Antibody variants against the Marinococcus Syd protein

The starting design is an antibody Fv whose heavy chain (HC) and light chain (LC) sit against a helical surface of the Syd protein (SUKH-2) from Marinococcus. All structures and changes in binding described here are predicted by computation, and none has been measured.

Target sequence: MDNSALYDEIRLHVGLAHDYSITPEGFLHYVMNAFQKYWPHKDLISLYVNKWTHFEWQDGDVHPVFTKEMDIQNGLLLLADIERTVFCCSEEGMYHWMLPFYDNEIFAGGIIVSREADMKELEKEEVWLLEEIMSFINAKLPNYM

Starting design: VH: QVQLQESGPGLVKPSETLSLTCTVSGFMDDFSTYHWVRQAPGKGLEWLGVIFKSGSAYYNTPFTSRLTISVDTSKNQFSLKLSSVTAADTAVYYCARYEPGEGDHWGQGTLVTVSS VL: EIVLTQSPDFQSVTPKEKVTITCRASQSVGNLLHWYQQKPDQSPKLLIKHASILESGIPSRFSGSGSGTDFTLTINSLEAEDAATYYCQQFRHLKSTFGQGTKLEIK

Computed backbone of the complex, before any changes:
Amino acid sequence: MDNSALYDEIRLHVGLAHDYSITPEGFLHYVMNAFQKYWPHKDLISLYVNKWTHFEWQDGDVHPVFTKEMDIQNGLLLLADIERTVFCCSEEGMYHWMLPFYDNEIFAGGIIVSREADMKELEKEEVWLLEEIMSFINAKLPNYM
Amino acid sequence: QVQLQESGPGLVKPSETLSLTCTVSGFMDDFSTYHWVRQAPGKGLEWLGVIFKSGSAYYNTPFTSRLTISVDTSKNQFSLKLSSVTAADTAVYYCARYEPGEGDHWGQGTLVTVSS
Amino acid sequence: EIVLTQSPDFQSVTPKEKVTITCRASQSVGNLLHWYQQKPDQSPKLLIKHASILESGIPSRFSGSGSGTDFTLTINSLEAEDAATYYCQQFRHLKSTFGQGTKLEIK
Repeated sequence: MDNSALYDEIRLHVGLAHDYSITPEGFLHYVMNAFQKYWPHKDLISLYVNKWTHFEWQDGDVHPVFTKEMDIQNGLLLLADIERTVFCCSEEGMYHWMLPFYDNEIFAGGIIVSREADMKELEKEEVWLLEEIMSFINAKLPNYM
Repeated sequence: QVQLQESGPGLVKPSETLSLTCTVSGFMDDFSTYHWVRQAPGKGLEWLGVIFKSGSAYYNTPFTSRLTISVDTSKNQFSLKLSSVTAADTAVYYCARYEPGEGDHWGQGTLVTVSS
Repeated sequence: EIVLTQSPDFQSVTPKEKVTITCRASQSVGNLLHWYQQKPDQSPKLLIKHASILESGIPSRFSGSGSGTDFTLTINSLEAEDAATYYCQQFRHLKSTFGQGTKLEIK
């Protein structure tokens, strides 16, 4: 299966995650499963949720840079929401792409895709897929409250 | 409410290409999937293929050499071309859209007869 | 390719009785299975999504169960209007498939 087909599998299963989830945690878990199964690279993929005092790891790879809990101020640097778009940064020898998501305008958490900085950055097609997934999560997440 | 309508010739000669278009009454989106399904007289449903708004298409294995599905997002349409048809391709052809969270929507179907 | 095998192919049933239709997948599809009802000269109508979730507007006498490879559609207290052909469909992967169908007739 080439990478284009794997990205379409992600789209399919992200859509299905919404169809059979009854909680926001369940929905996000199924989205993470789609990433873990079909993402064609050996990137680290982690889910963090805003707990007001910190960001807490919920699912996916345990991140070597951000750990299981991140200070809210530290996390805000990596989870920048000024533009409400996929954010890319370099830290600790890695590239990071952050997919922020919101619950009724309140920053609820993010998905972080990370790779070693000696690898190529994600291609435009891959960044667009992350943007589509972020937008889908943001469109559907409020429906679980 | 999303509605789908199949259109195209009802009669096609053997060895020619069957061509159908499905018009979607709303806009197409990235996470919906757009399907062609057929049903020969007295037979069951047969899934033919799917296309995404991006233009990426996936086909039922027996049809990979004869079937092309395409999309024209500016017209909110997706189309089917089945080459080298025989009488075995006589069927009612349905288009369908699966929209996450909203379920599926089917066209009413169009009969295509392959006959000399 | 995931093959779906329905049983029975055909059943003649008496109104008010319970009807059970099965669908078996050649490999696991999780809960990614739909059930459709099709009456003559009509498009298929979605009854059950994700193996067990009743579609809006479908009578509560319909129910679905199962996961993985074995799935069941149940009609409790059959009505005359339920005479139709029933199909299962999997969408575990980009290439979907339908079962061969189960035709129900009223005695």

Numbering runs sequentially along each chain rather than following an antibody scheme. Binder residues are marked HC or LC, and all others belong to the target.

In CDR-H1, HC Phe31 lies against Arg11, Val14, Glu132, Ile133 and Phe136, with HC Asp30 beside Glu132. CDR-H2 gathers around Asp8, while CDR-H3 reaches Gly15, Leu16, Asp19 and Phe136. The light chain meets Leu16, Asp19 and Tyr20, and its CDR-L3 extends over Asp8, Glu9, Leu12, His13 and Tyr38. Each trial makes one replacement in the working design, the best variant so far, and is compared with it.

1. What happens when HC F31E puts an acidic side chain in CDR-H1? Predicted binding is greatly reduced. The phenylalanine rests on a largely nonpolar patch that includes Val14, Ile133 and Phe136, where burying a charge is probably costly. The variant cannot be placed reliably on the target, so its contacts are unknown.

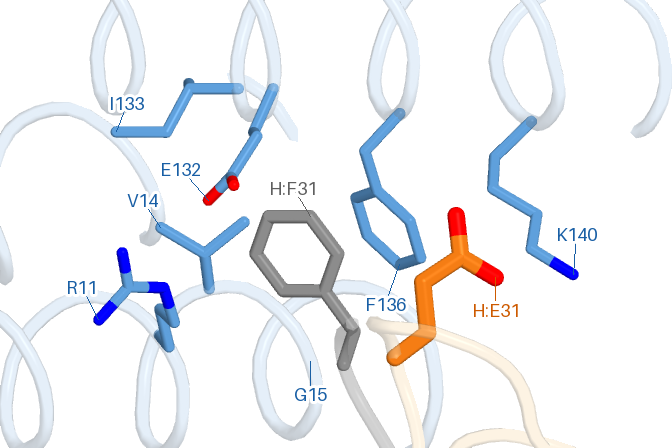
HC F31E is overlaid on the earlier design's pose near Val14, Ile133 and Phe136, with the old side chain gray, the new one orange and target residues blue. In every panel, a dashed line is a polar contact in that particular model; the text follows the consensus of the predictions, so the two can differ.

2. Does LC L94I, which moves a side-chain branch in CDR-L3, make a difference? Predicted binding is essentially unchanged, and leucine stays. Isoleucine still touches Asp8 and Glu9 but gives up the contact with Leu12 and a backbone hydrogen bond to Glu9, suggesting that these contribute little here.

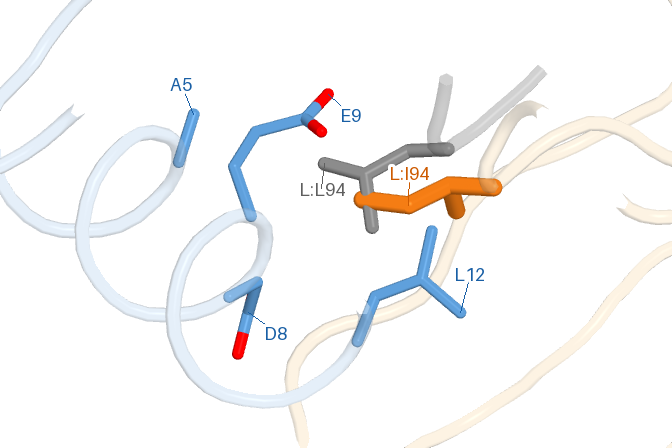
LC L94I is shown with target Ala5, Asp8, Glu9 and Leu12.

3. How does HC D30S in CDR-H1 fare? The modelled interaction gets much stronger, and the replacement enters the working design. Aspartate holds a negative charge close to Glu132, whereas neutral serine keeps the contact and forms a hydrogen bond. Relief of repulsion is the likely benefit. Elsewhere, LC Leu94 gains contact with Ala5 and LC Leu32 loses contact with Tyr20.

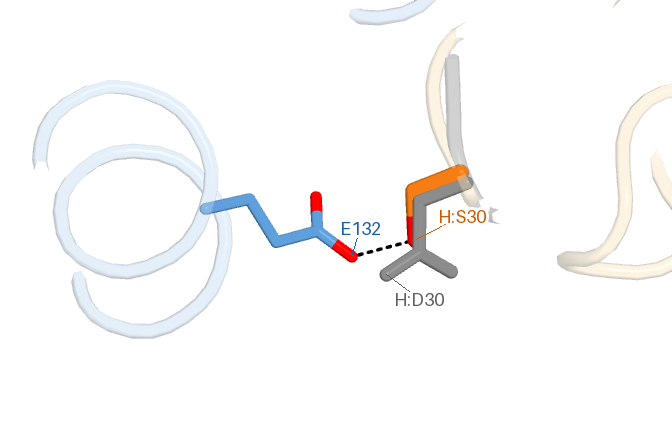
HC D30S is shown beside target Glu132.

4. What follows from HC S56V in CDR-H2? Predicted binding is sharply reduced. The serine hydroxyl hydrogen-bonds to Asp8, while valine has no hydroxyl and only grazes Ser4 and Asp8. Losing that bond seems to matter, and new contacts from HC Tyr98 to Leu16 and LC Ile53 to Tyr20 do not compensate. LC Leu32 also parts from Leu16.

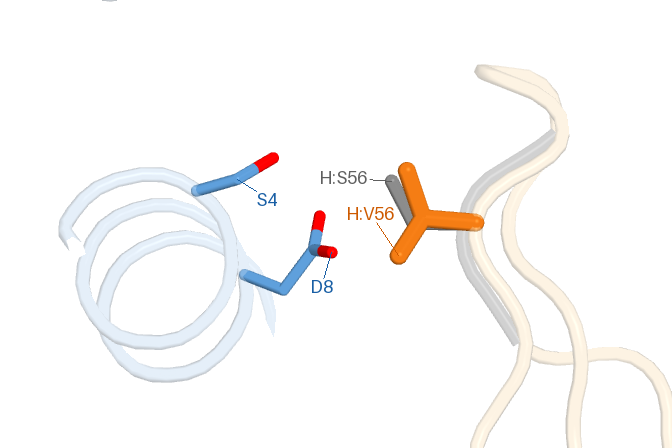
HC S56V is shown with target Ser4 and Asp8.

5. What does a long, positive side chain do in the same loop, as HC S54R? Predicted binding is improved, and the arginine is carried forward. Serine scarcely reaches Asp8, but arginine forms salt bridges with Asp8 and Glu125. These attractions apparently outweigh its closeness to the positive Arg11.

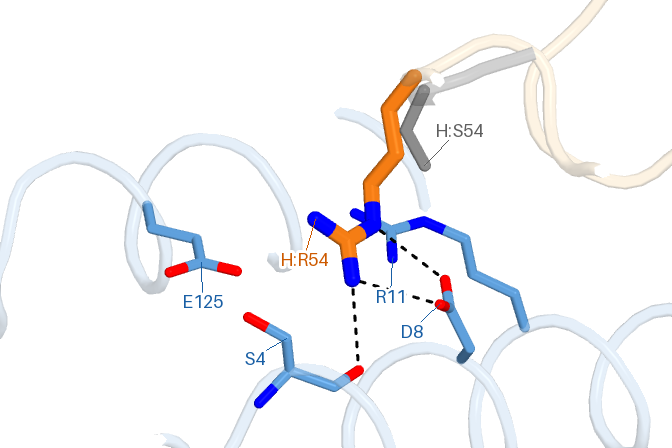
HC S54R is shown among target Ser4, Asp8, Arg11 and Glu125.

6. What is the effect of HC F52R, also in CDR-H2? The modelled interaction gets far weaker. Phenylalanine lies against Asp8 and Arg11, and the arginine variant yields no dependable bound structure. It may lose the ring's flat packing surface while also being repelled by Arg11, so a nearby acid is no guarantee that a positive charge will suit.

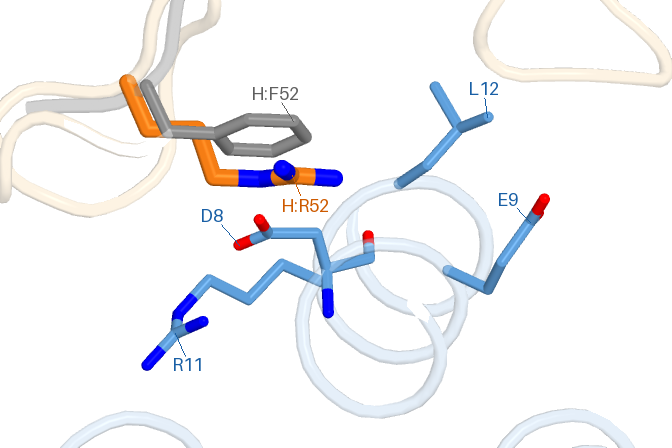
HC F52R is overlaid on the earlier design's pose beside target Asp8, Glu9, Arg11 and Leu12.

7. How does the design respond to LC H93V in CDR-L3? Predicted binding is reduced. Histidine lightly brushes Glu9, Leu12 and Tyr38, whereas valine brushes only Leu12, and neighbouring LC Leu94 loses contact with Ala5. Such faint contacts explain little, though the branched valine may shift the loop.

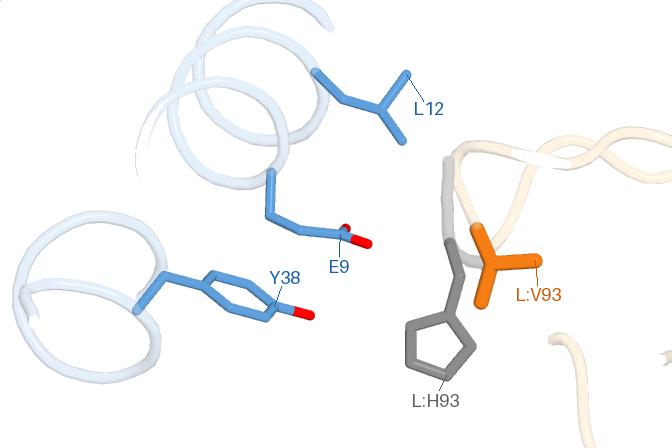
LC H93V is shown with target Glu9, Leu12 and Tyr38.

8. What comes of removing a hydroxyl from CDR-H2 with HC Y58F? The result is a large reduction in predicted binding. Tyrosine rests against Ala5 and Asp8 and hydrogen-bonds to Asp8. Phenylalanine keeps the ring but cannot form that bond, which points to the hydroxyl as important, although the variant's placement is too uncertain to confirm this.

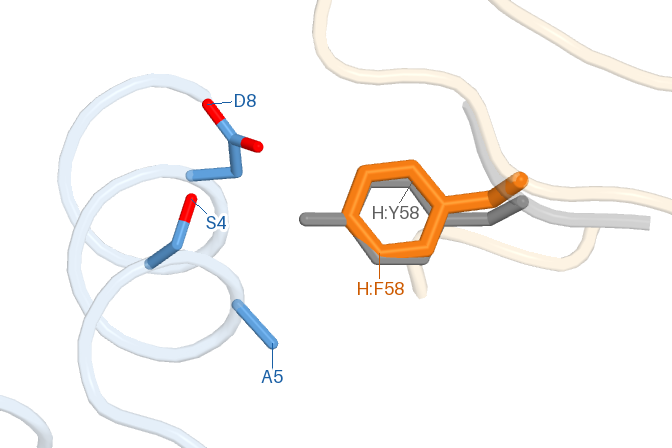
HC Y58F is shown with target Ser4, Ala5 and Asp8.

9. Where does HC S30G, which removes a CDR-H1 side chain, leave the design? The modelled interaction gets weaker. Serine touches and hydrogen-bonds to Glu132, while glycine does neither and merely skims Arg11. The lost contact, perhaps together with a more flexible loop, is the likely cost.

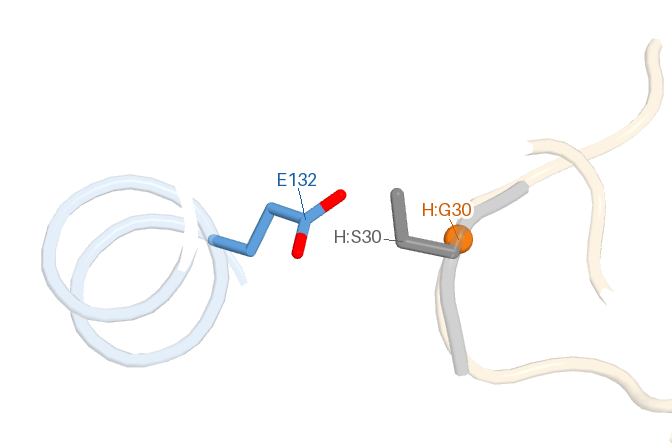
HC S30G is shown beside target Glu132.

10. How does the long, flexible side chain of HC S56M fare in CDR-H2? Predicted binding is reduced. Like valine, methionine gives up serine's hydrogen bond to Asp8 and makes only glancing contact with Ser4 and Asp8. Both results suggest that nonpolar bulk is a poor substitute for a small hydrogen-bond donor here.

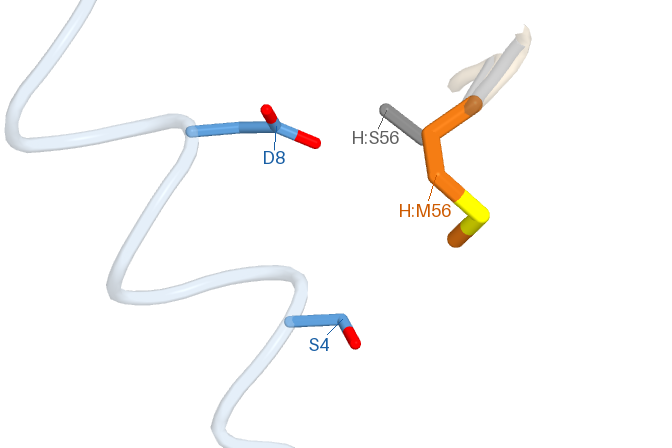
HC S56M is shown with target Ser4 and Asp8.

11. What happens when HC P100W places a large aromatic group in CDR-H3? The modelled interaction weakens. Tryptophan retains proline's contacts with Gly15 and Phe136 and adds Leu16, but HC Tyr98 loses its hydrogen bond to Asp19. Proline restricts the backbone and may hold a loop shape worth more than the added contact.

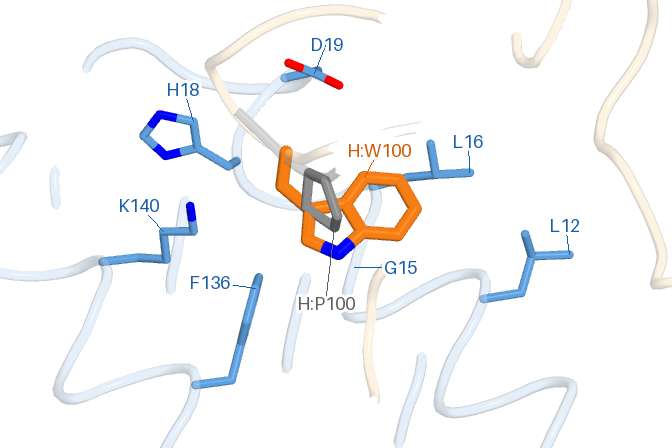
HC P100W is shown with target residues including Gly15, Leu16, Asp19 and Phe136.

12. What comes of adding a hydroxyl to CDR-H1 with HC F31Y? Predicted binding is greatly reduced. Phenylalanine contacts Arg11, Val14, Glu132, Ile133 and Phe136, but tyrosine keeps only Phe136. The site probably accommodates the polar tip poorly, in keeping with the glutamate result. Elsewhere, HC Arg54 gains contact with Trp128 and LC Arg92 loses its hydrogen bond to Tyr38.

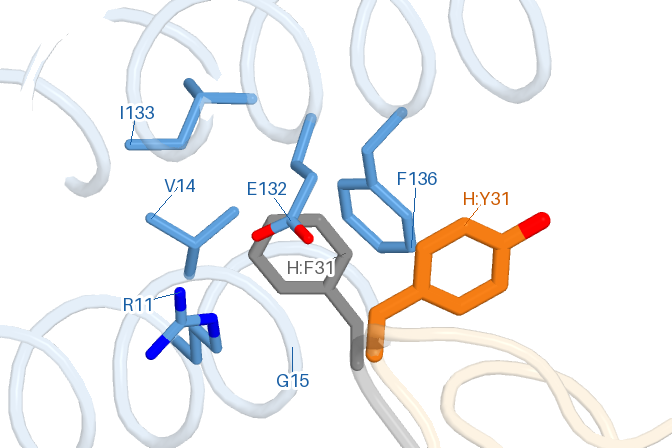
HC F31Y is shown with target Arg11, Val14, Gly15, Glu132, Ile133 and Phe136.

13. What does LC R92V do in CDR-L3? The modelled interaction gets stronger, and valine joins the working design. Arginine hydrogen-bonds to Tyr38 but sits near the positive Lys37. Valine sheds both the bond and the charge while keeping the backbone hydrogen bond to His13. Reduced repulsion may explain the gain, along with new packing of HC Arg54 against Trp128, LC Phe91 against Leu12 and LC His93 against Glu9.

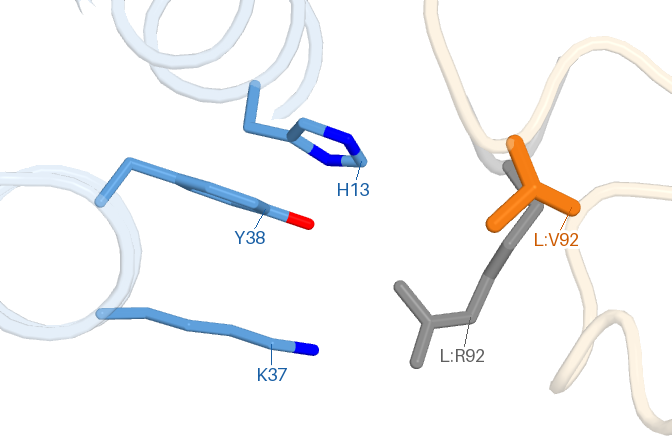
LC R92V is shown with target His13, Lys37 and Tyr38.

14. How does the design respond to HC P100M in CDR-H3? Predicted binding is reduced. Methionine keeps proline's contacts with Gly15 and Phe136 and also reaches His18 and Lys140. Meanwhile LC Leu32 loses Leu16, and HC Arg54 trades its Trp128 contact and a salt bridge with Glu132 for bridges with Asp8 and Glu125 and a hydrogen bond to the Ser4 backbone. As with tryptophan, extra reach may not repay the loss of proline's rigidity.

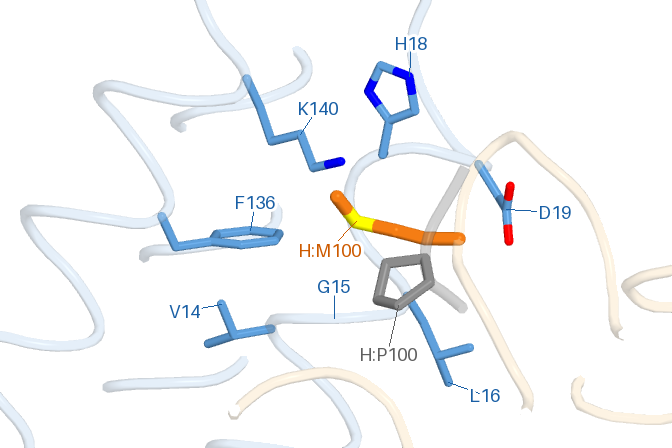
HC P100M is shown with target residues including Gly15, His18, Phe136 and Lys140.

15. What is the effect of a bulkier CDR-H1 side chain, as in HC S30Y? Predicted binding is about the same, so serine stays. Tyrosine lies against Glu132 without serine's hydrogen bond. Taken with aspartate and glycine, this suggests that an uncharged side chain touching Glu132 matters more than that particular bond.

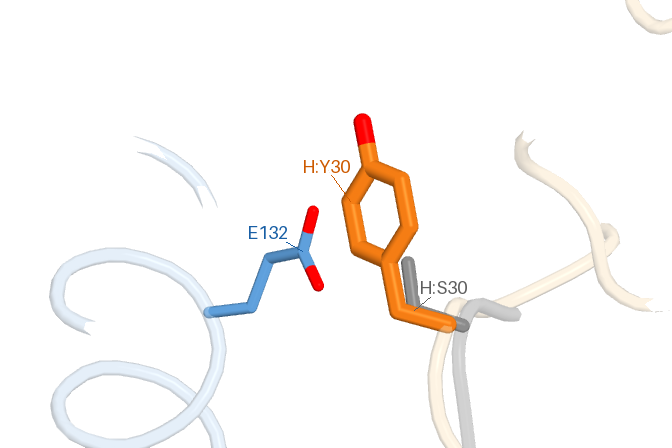
HC S30Y is shown beside target Glu132.

16. What happens when HC F52E brings a negative charge to CDR-H2? The modelled interaction becomes much weaker. The ring that rests on Asp8 and Arg11 is gone, and no trustworthy bound arrangement emerges. Repulsion from Asp8 is possible, but since arginine also fares badly, loss of the ring is the simpler shared explanation.

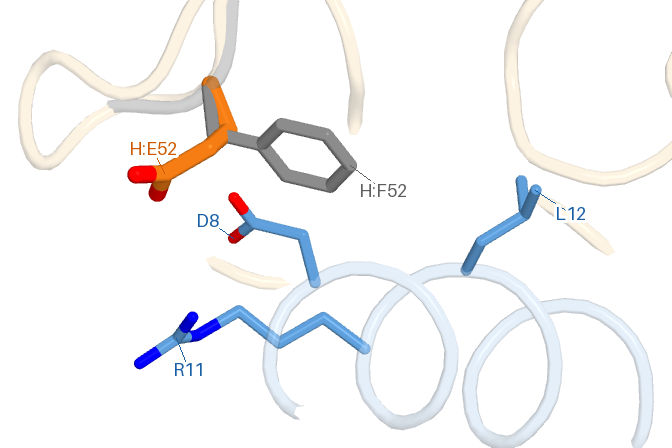
HC F52E is overlaid on the earlier design's pose beside target Asp8, Arg11 and Leu12.

17. How does HC F52Y fare at the same position? Predicted binding is reduced. Tyrosine preserves the packing against Asp8 and Arg11 and adds a hydrogen bond to the Asp8 backbone, while LC His93 loses contact with Tyr38. The local contacts do not explain the decline, though stripping water from the hydroxyl may cost more than the new bond returns.

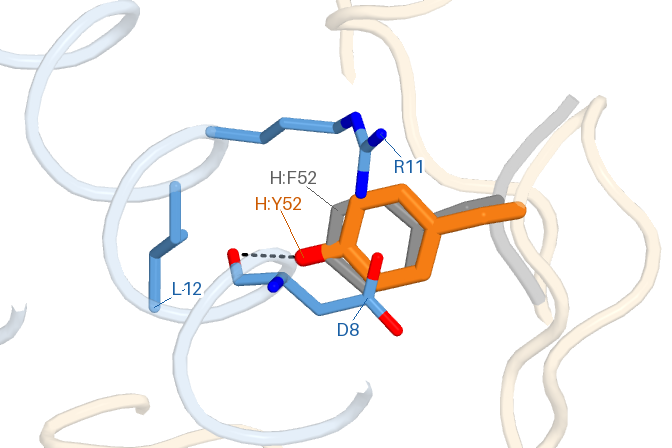
HC F52Y is shown with target Asp8, Arg11 and Leu12.

The best design overall is HC D30S + HC S54R + LC R92V. Its predicted binding is greatly improved over the start, and its interface is modelled with confidence.

Final design: VH: QVQLQESGPGLVKPSETLSLTCTVSGFMDSFSTYHWVRQAPGKGLEWLGVIFKRGSAYYNTPFTSRLTISVDTSKNQFSLKLSSVTAADTAVYYCARYEPGEGDHWGQGTLVTVSS VL: EIVLTQSPDFQSVTPKEKVTITCRASQSVGNLLHWYQQKPDQSPKLLIKHASILESGIPSRFSGSGSGTDFTLTINSLEAEDAATYYCQQFVHLKSTFGQGTKLEIK

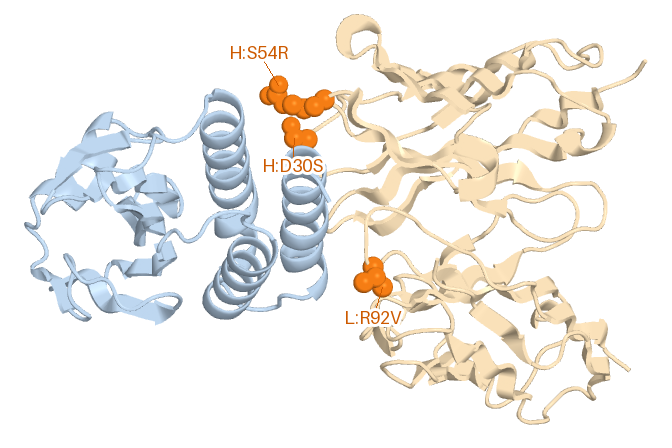
The whole final complex shows the target in pale blue and the binder in pale orange, with the side chains of HC D30S + HC S54R + LC R92V as orange spheres.

Against this target, the predictions favor plain aromatic rings at HC Phe31, on the patch around Val14, Ile133 and Phe136, and at HC Phe52, against Asp8 and Arg11. They favor hydroxyl donors to Asp8 from HC Ser56 and HC Tyr58. A long positive side chain suits HC position 54, where several target acids lie within reach, and in the final model this arginine pairs with Glu132 and leans on Trp128.

The predictions also prefer an uncharged side chain that touches Glu132 at HC position 30, where serine and tyrosine do about equally well, and neutral valine over arginine at LC position 92, near Lys37. HC Pro100 and LC His93 outperform the alternatives tried, while LC position 94 accepts leucine or isoleucine.

The changes to avoid, by these predictions, are charges or added hydroxyls at HC positions 31 and 52, loss of the hydroxyls that bond to Asp8, and larger side chains in place of HC Pro100. An acid or glycine at HC position 30 and a positive charge at LC position 92 are likewise disfavored.